# Mutating a minibinder against a polysaccharide biosynthesis protein

The target was a polysaccharide biosynthesis protein from Gammaproteobacteria.

Target sequence: MKKEKVVLAAFGEGGHESQMNRLICGLEEGLALPVISLTDSTREYHWSHKRILLPEVRDKHRRDIVGAVKRIAHLFIMFRKIASHYDIEAVISTGPGVAFFVALYFKCFASAKVIHIETWSRFYSRSLTGKLIYRIADKFYVQNEELLALYPNAEFSGRL

Starting binder: MRFGGFGSFSFFEFLLFLFRRARRFAVTNKELDELTRREGGKSPVAKLLRRIKQYMHYNYYYRQ

The predicted pose of the binder on its target:
Amino acid sequence: MKKEKVVLAAFGEGGHESQMNRLICGLEEGLALPVISLTDSTREYHWSHKRILLPEVRDKHRRDIVGAVKRIAHLFIMFRKIASHYDIEAVISTGPGVAFFVALYFKCFASAKVIHIETWSRFYSRSLTGKLIYRIADKFYVQNEELLALYPNAEFSGRL
Amino acid sequence: MRFGGFGSFSFFEFLLFLFRRARRFAVTNKELDELTRREGGKSPVAKLLRRIKQYMHYNYYYRQ
């Protein structure tokens, strides 16, 4: 039984969302596969075949470790359901932290390629999400050449 | 498949295991570029990477 092949777009609300939208709109007909968006944003996009709302992963307090574990476990249950219906070719991420868990799960359990674009607002420092995804990504883009010193295996090809 | 219980296993040790596993499967940029070239750009990932590169390059050097 063949599952439909898709690409996952993982992004958080705000700047990460804007950069993902610019990317996908710029690719348009060049995208050969449907895109399923995994995001905490409630906005709808014409390019999203299906939008899956992710629960917020709380990052306010370290004291809420049990809550954070439960939320991550819930995310993985949702991801398992997605993987049961679709053949995940790739995960495209612009961050933030929820995108790391998307990348981690589908890399480990669905053999997906992980493609990350680090935010254009970073010039001389690494985001936590960037540091983590860099270690597992198959392709890691930076949007400022200065970041190549901090991410030696990254690629600079331009900006979104 | 079901597994037996974990003794003193913690969720963080599980996440560390997954992280290490994901690192083992990561290819370098050079290896991915070479695979893309050998396939003649026919795989969906190869096409996706080519389009991303083209768009970012065009957007940075020519639209701005």

All structures and effects on binding were computed rather than measured.

## 1. A26T

Binder A26, in the loop after helix 1, rested against target I136. Threonine was predicted to boost binding, and the mutant became the parent sequence. T26 hydrogen-bonded to the target's I136 backbone and also reached A137 and D138. Its small, hydroxyl-bearing side chain probably suited this accessible stretch of backbone.

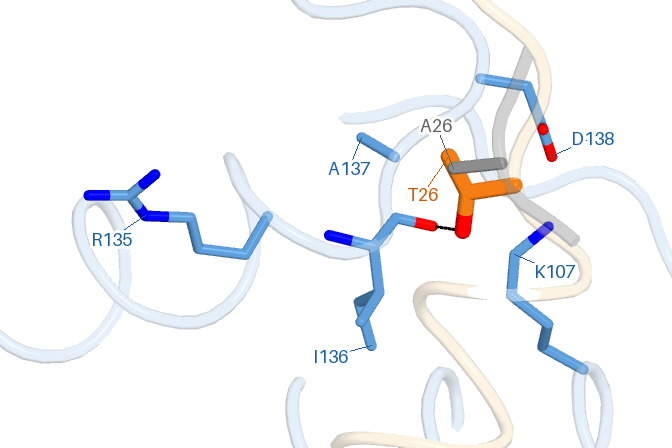
A26T near target I136, A137 and D138, with the old side chain gray, the new one orange and target residues blue. These views use one predicted model apiece and draw its polar contacts as dashes; some don't hold up in repeat predictions, and the text doesn't count them.

## 2. S8W and L48F

Binder S8 in helix 1 grazed target V66, while L48 in helix 3 lay against target I92 and I115. Together, the mutations were predicted to diminish binding. W8 found no stable partner, and F48 left target I115 while reaching V7, L27, L31 and A32. Binder Y55 lost its contacts with target R22 and L23, suggesting that the ring displaced helix 3.

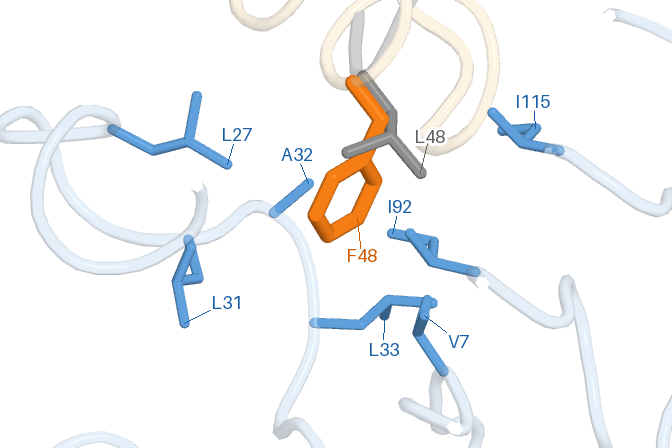
L48F among target V7, L27, L31, I92 and I115.

## 3. P44N and L49W

In helix 3, binder P44 touched target L33 and E89, and L49 touched target I115 and K139. Predicted binding diminished. N44 gave up E89, while W49 gave up I115 but formed a backbone hydrogen bond to target Y141. Losing proline's rigidity or accommodating tryptophan's bulk may have been costly.

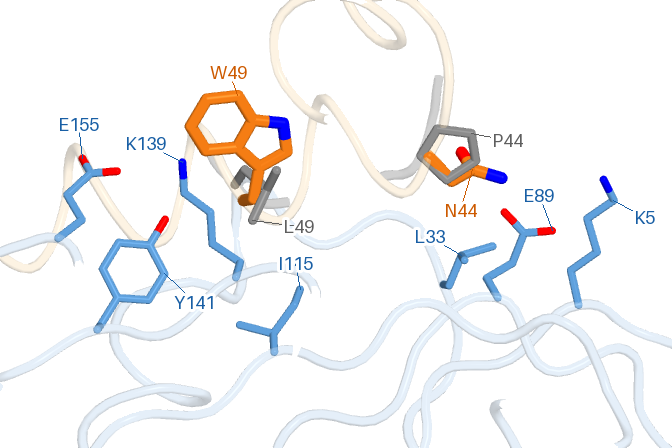
P44N and L49W with target L33, E89, I115, K139 and Y141.

## 4. R23N and Y61L

Binder R23 in helix 1 sat against the like-charged target R135, and Y61 brushed target F156. This pair was predicted to diminish binding. N23 hydrogen-bonded to the R135 backbone, but L61 made no lasting contact and binder R21 lost target C108. Those losses may have outweighed any relief from charge repulsion.

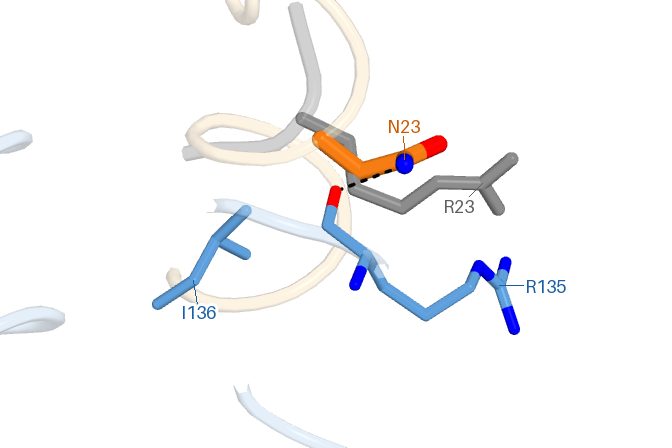
R23N beside target R135 and I136.

## 5. F11L and L49A

Binder F11 in helix 1 covered target V69 and I72, and L49 met target I115 and K139. Predicted binding was essentially unchanged, and the parent sequence stayed. L11 kept both partners, while A49 lost I115 and made a backbone hydrogen bond to target Y141. Neither position appeared to need its original bulk.

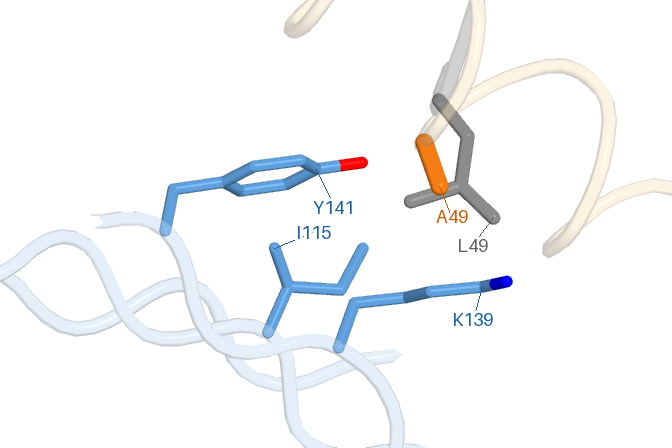
L49A near target I115, K139 and Y141.

## 6. L15F and H57P

Binder L15 in helix 1 touched target F76, and H57 shared a backbone hydrogen bond with target S157. The mutant was predicted to diminish binding. F15 switched to target F100 and L104, and P57 still touched S157 but lost the bond. Proline cannot donate a backbone hydrogen bond, a plausible liability here, although F15 may also have contributed.

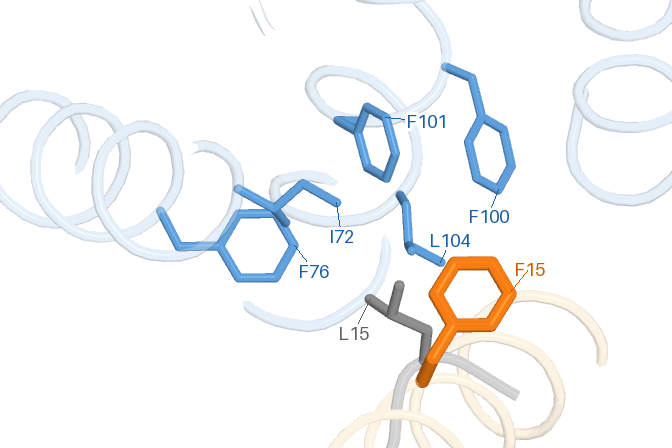
L15F among target F76, F100 and L104.

## 7. V45L and L48I

In helix 3, binder V45 lay against target E89 and K113, and L48 against target I92 and I115. These substitutions were predicted to boost binding, and both entered the parent sequence. L45 kept its partners and added a backbone hydrogen bond to E89, while I48 shifted to target L31. Binder K47 and R51 gained contacts with target A32 and E29, respectively, so the helix may have settled better against that loop.

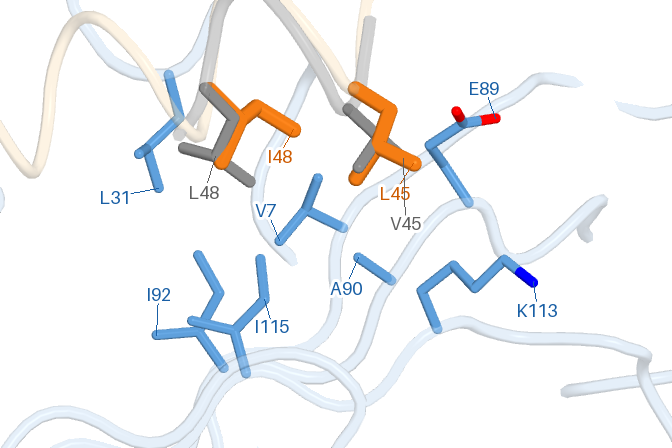
V45L and L48I with target L31, E89, I92, K113 and I115.

## 8. R23E and R51Y

Binder R23 still faced target R135. Binder R51, in helix 3, formed a salt bridge with target E29 and hydrogen bonds to the E29 and G30 backbone. A boost in binding was predicted, and both mutations were carried forward.

E23 replaced the like-charge pairing with a salt bridge to R135. Y51 lay against target L23, L27 and E29 through L31, hydrogen-bonding to the backbone of L23, I24, G26 and L27. Tyrosine probably suited this helix end by offering a ring for nonpolar surfaces and a hydroxyl for the backbone.

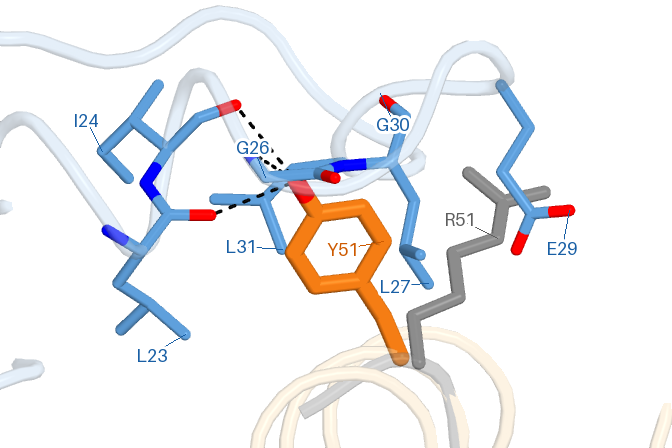
R51Y beside target L23, I24, G26, L27 and E29 through L31.

## 9. F3V and L32F

Binder F3, near the amino terminus, had no persistent target contact, while L32 in helix 2 touched target K139. Predicted binding diminished sharply. V3 remained unengaged, and F32 extended to target K113 and D138, while binder F25, K47 and I48 each lost a contact. The ring may have crowded the interface, though the contacts did not explain so large a drop.

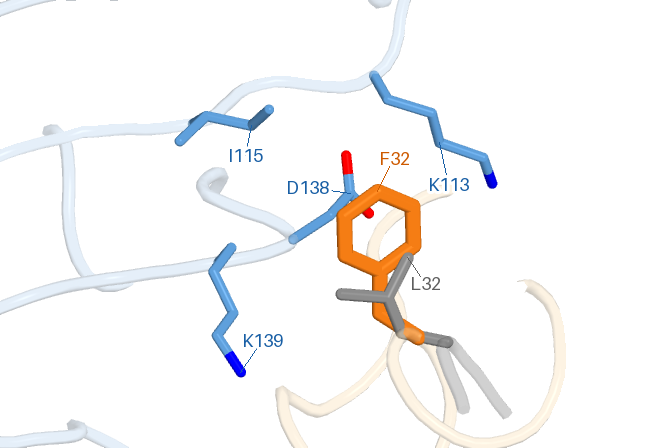
L32F near target K113, D138 and K139.

## 10. Y51A

Binder Y51 packed and hydrogen-bonded within the target segment from L23 to L31. Truncation to alanine was predicted to diminish binding. A51 touched only target G30, and binder K47, I48 and I52 also lost contacts. This single mutation supported a role for tyrosine in anchoring helix 3, without separating the ring's contribution from the hydroxyl's.

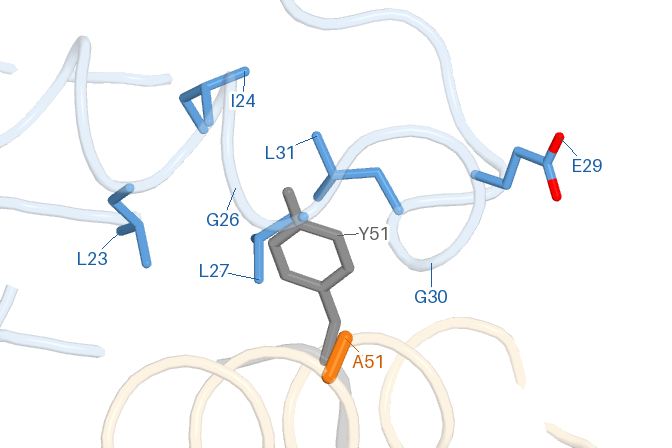
Y51A beside target L23, L27, G30 and L31.

## 11. F25L and L45K

Binder F25, ending helix 1, covered target K107 and C108, and L45 now touched only target K113. The combination was predicted to diminish binding greatly. K45 gained a salt bridge to target E89, but L25 lost C108, and binder K47 and I48 lost target A32 and V7. The new charge pair apparently could not compensate for poorer packing.

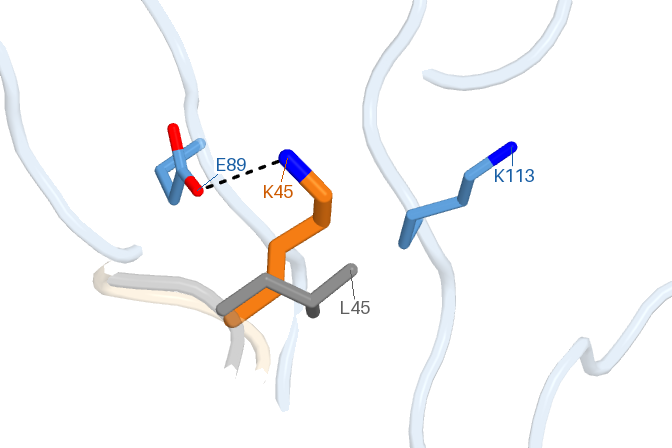
L45K with target E89 and K113.

## 12. L35W and L45H

Binder L35 in helix 2 skimmed target K113, against which binder L45 also rested. A steep decline in binding was predicted. W35 settled on K113, while H45 left it and hydrogen-bonded to target E89. Binder R21 and F25 both lost interactions with target C108. As with lysine, a polar residue at 45 accompanied a large loss, but the tryptophan could equally have been responsible.

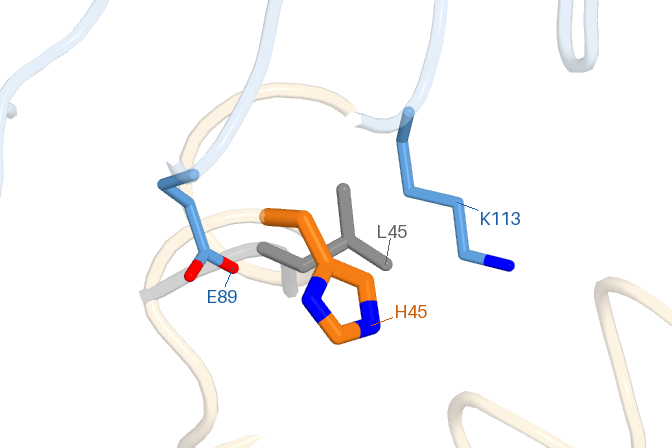
L45H with target E89 and K113.

## 13. M56Q

Binder M56, late in helix 3, lay against target Y141 and S157 through L160, sharing a backbone hydrogen bond with R159. Glutamine left predicted binding about the same and was not adopted. Q56 reproduced all these contacts, suggesting that a flexible, uncharged side chain of similar length was sufficient.

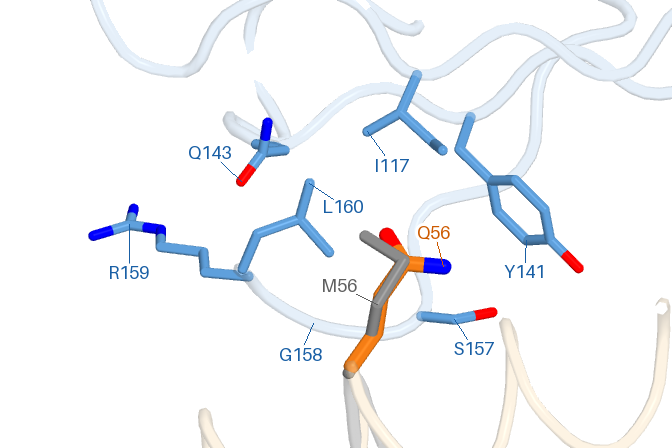
M56Q among target Y141 and S157 through L160.

## 14. F14W and E23Y

In helix 1, binder F14 made glancing contact with target F76, and E23 paired with target R135. The mutations were predicted to diminish binding. W14 engaged F76, but binder L18 lost it. Y23 touched R135 without a salt bridge, consistent with a preference for negative charge there, although that change was not isolated.

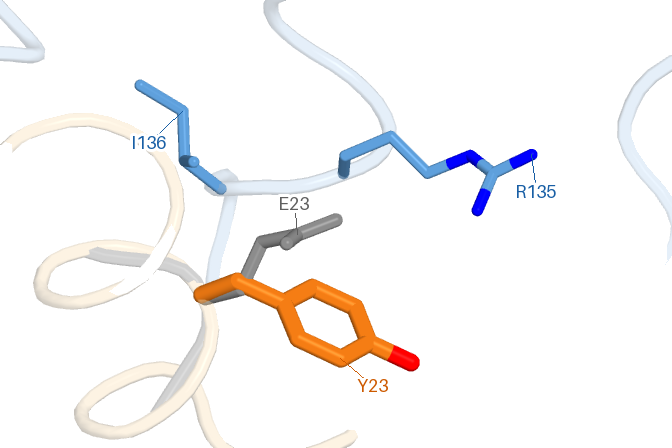
E23Y beside target R135 and I136.

## 15. L18F and T26Q

Binder L18 in helix 1 nestled among target F76, L104, C108 and F109, while T26 hydrogen-bonded to the target's I136 backbone. Binding was predicted to diminish. F18 retained only C108 and F109, and Q26 bonded instead to the backbone of target Y134 and A137, losing contact with D138. Either larger residue may have fitted less closely.

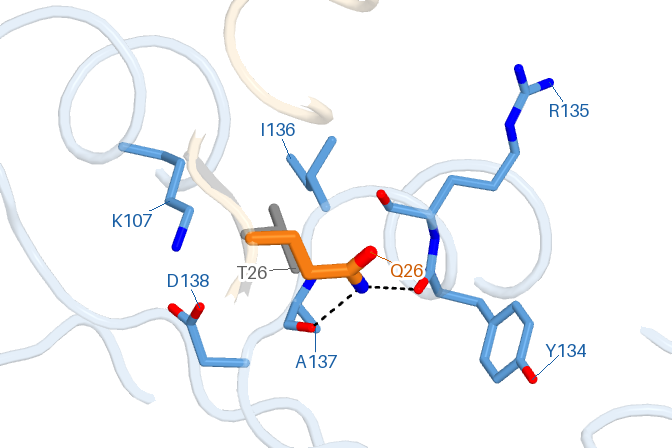
T26Q near target Y134, I136, A137 and D138.

## 16. A22Y and M56E

Binder A22 in helix 1 was tucked against target K107 and I136, and M56 lay along target Y141 and S157 through L160. Predicted binding diminished drastically. The mutant could not be placed reliably on the target, so its contacts were unknown. Tyrosine may have overfilled alanine's space, or a charge at 56 may have been unwelcome where neutral glutamine was tolerated.

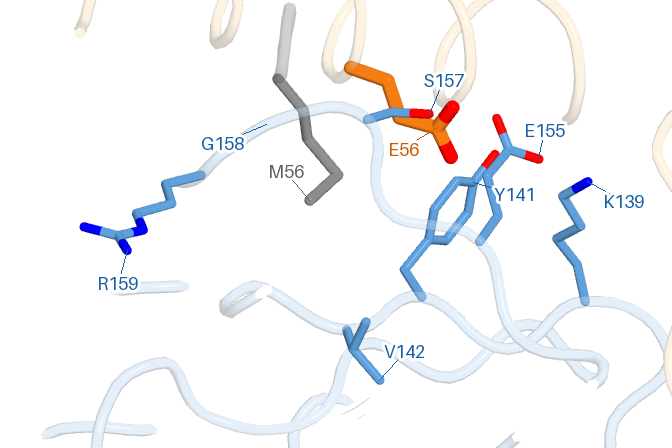
M56E overlaid on the parent pose, near target Y141, E155 and S157 through R159.

## 17. L32N and N59Y

Binder L32 touched target K139, and N59 in helix 3 hydrogen-bonded to the target's R159 backbone. This mutant was predicted to diminish binding severely. N32 disengaged, and Y59 traded the bond for packing against target R22 and L160. Binder T26 and V27 both lost target D138, hinting that leucine had helped position their loop.

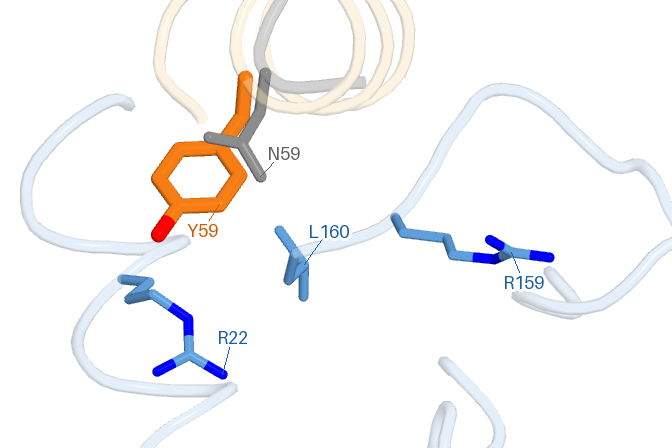
N59Y near target R22, R159 and L160.

## 18. R21S and A22G

Binder R21 in helix 1 touched target C108 and hydrogen-bonded to its backbone, while A22 met target K107 and I136. The prediction was for greatly diminished binding. S21 had no stable contact, G22 only brushed target R135, and binder F11, L15 and L18 lost contacts with target V69 or F76. Shorter side chains and glycine's flexibility probably loosened helix 1.

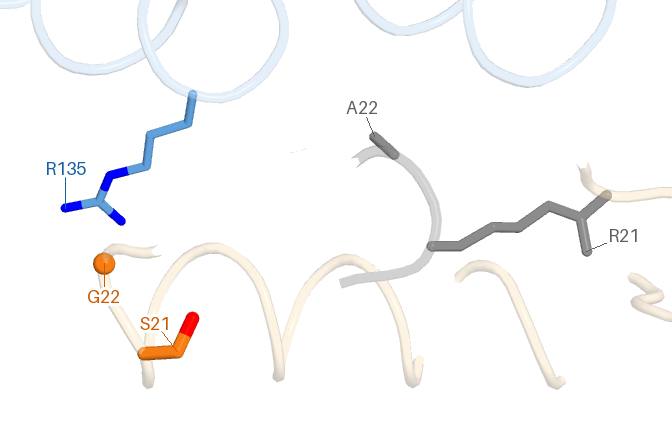
R21S and A22G near target R135, with the parent binder overlaid on the mutant's pose.

## What the target favored

The best design was mutant 8, carrying R23E, A26T, V45L, L48I and R51Y. It had a confidently modelled interface and was predicted to bind far better than the starting binder.

Final binder: MRFGGFGSFSFFEFLLFLFRRAERFTVTNKELDELTRREGGKSPLAKILRYIKQYMHYNYYYRQ

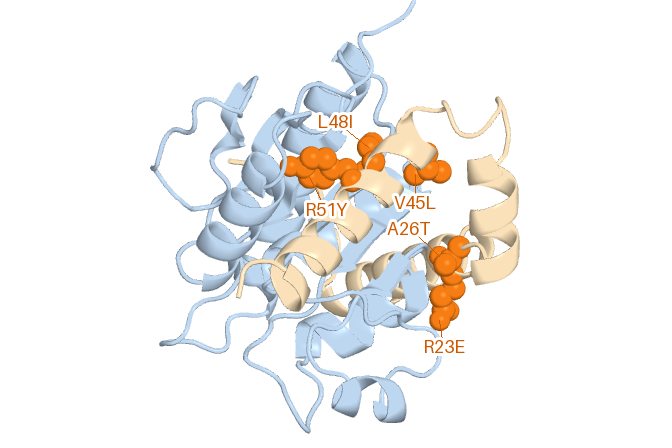
The final complex, with the target pale blue, the binder pale orange and mutated side chains shown as orange spheres.

Along binder helix 1, the predictions favored nonpolar residues at 11, 15, 18, 19 and 25, facing the target surface that included I72, F76, L104, C108 and I136. They also favored arginine at 21, alanine at 22 and glutamate at 23, opposite target R135. Beyond that helix, T26 supplied a backbone-directed hydrogen bond and L32 a medium-sized aliphatic contact.

In binder helix 3, they favored aliphatic residues at 45 and 48, tyrosine at 51, and methionine or glutamine at 56. Binder residues 56, 57 and 59 hydrogen-bonded to the backbone of the target's terminal segment, while I52, Y55 and Y60 added packing. The clearest single-position evidence was for T26 and Y51.

The predictions disfavored extra aromatic bulk at binder positions 15, 18, 22, 32, 48 and 49, polar residues at 32 and 45, glycine at 22, glutamate at 56, proline at 57 and tyrosine at 59. These cautions came from paired mutations and so remained tentative.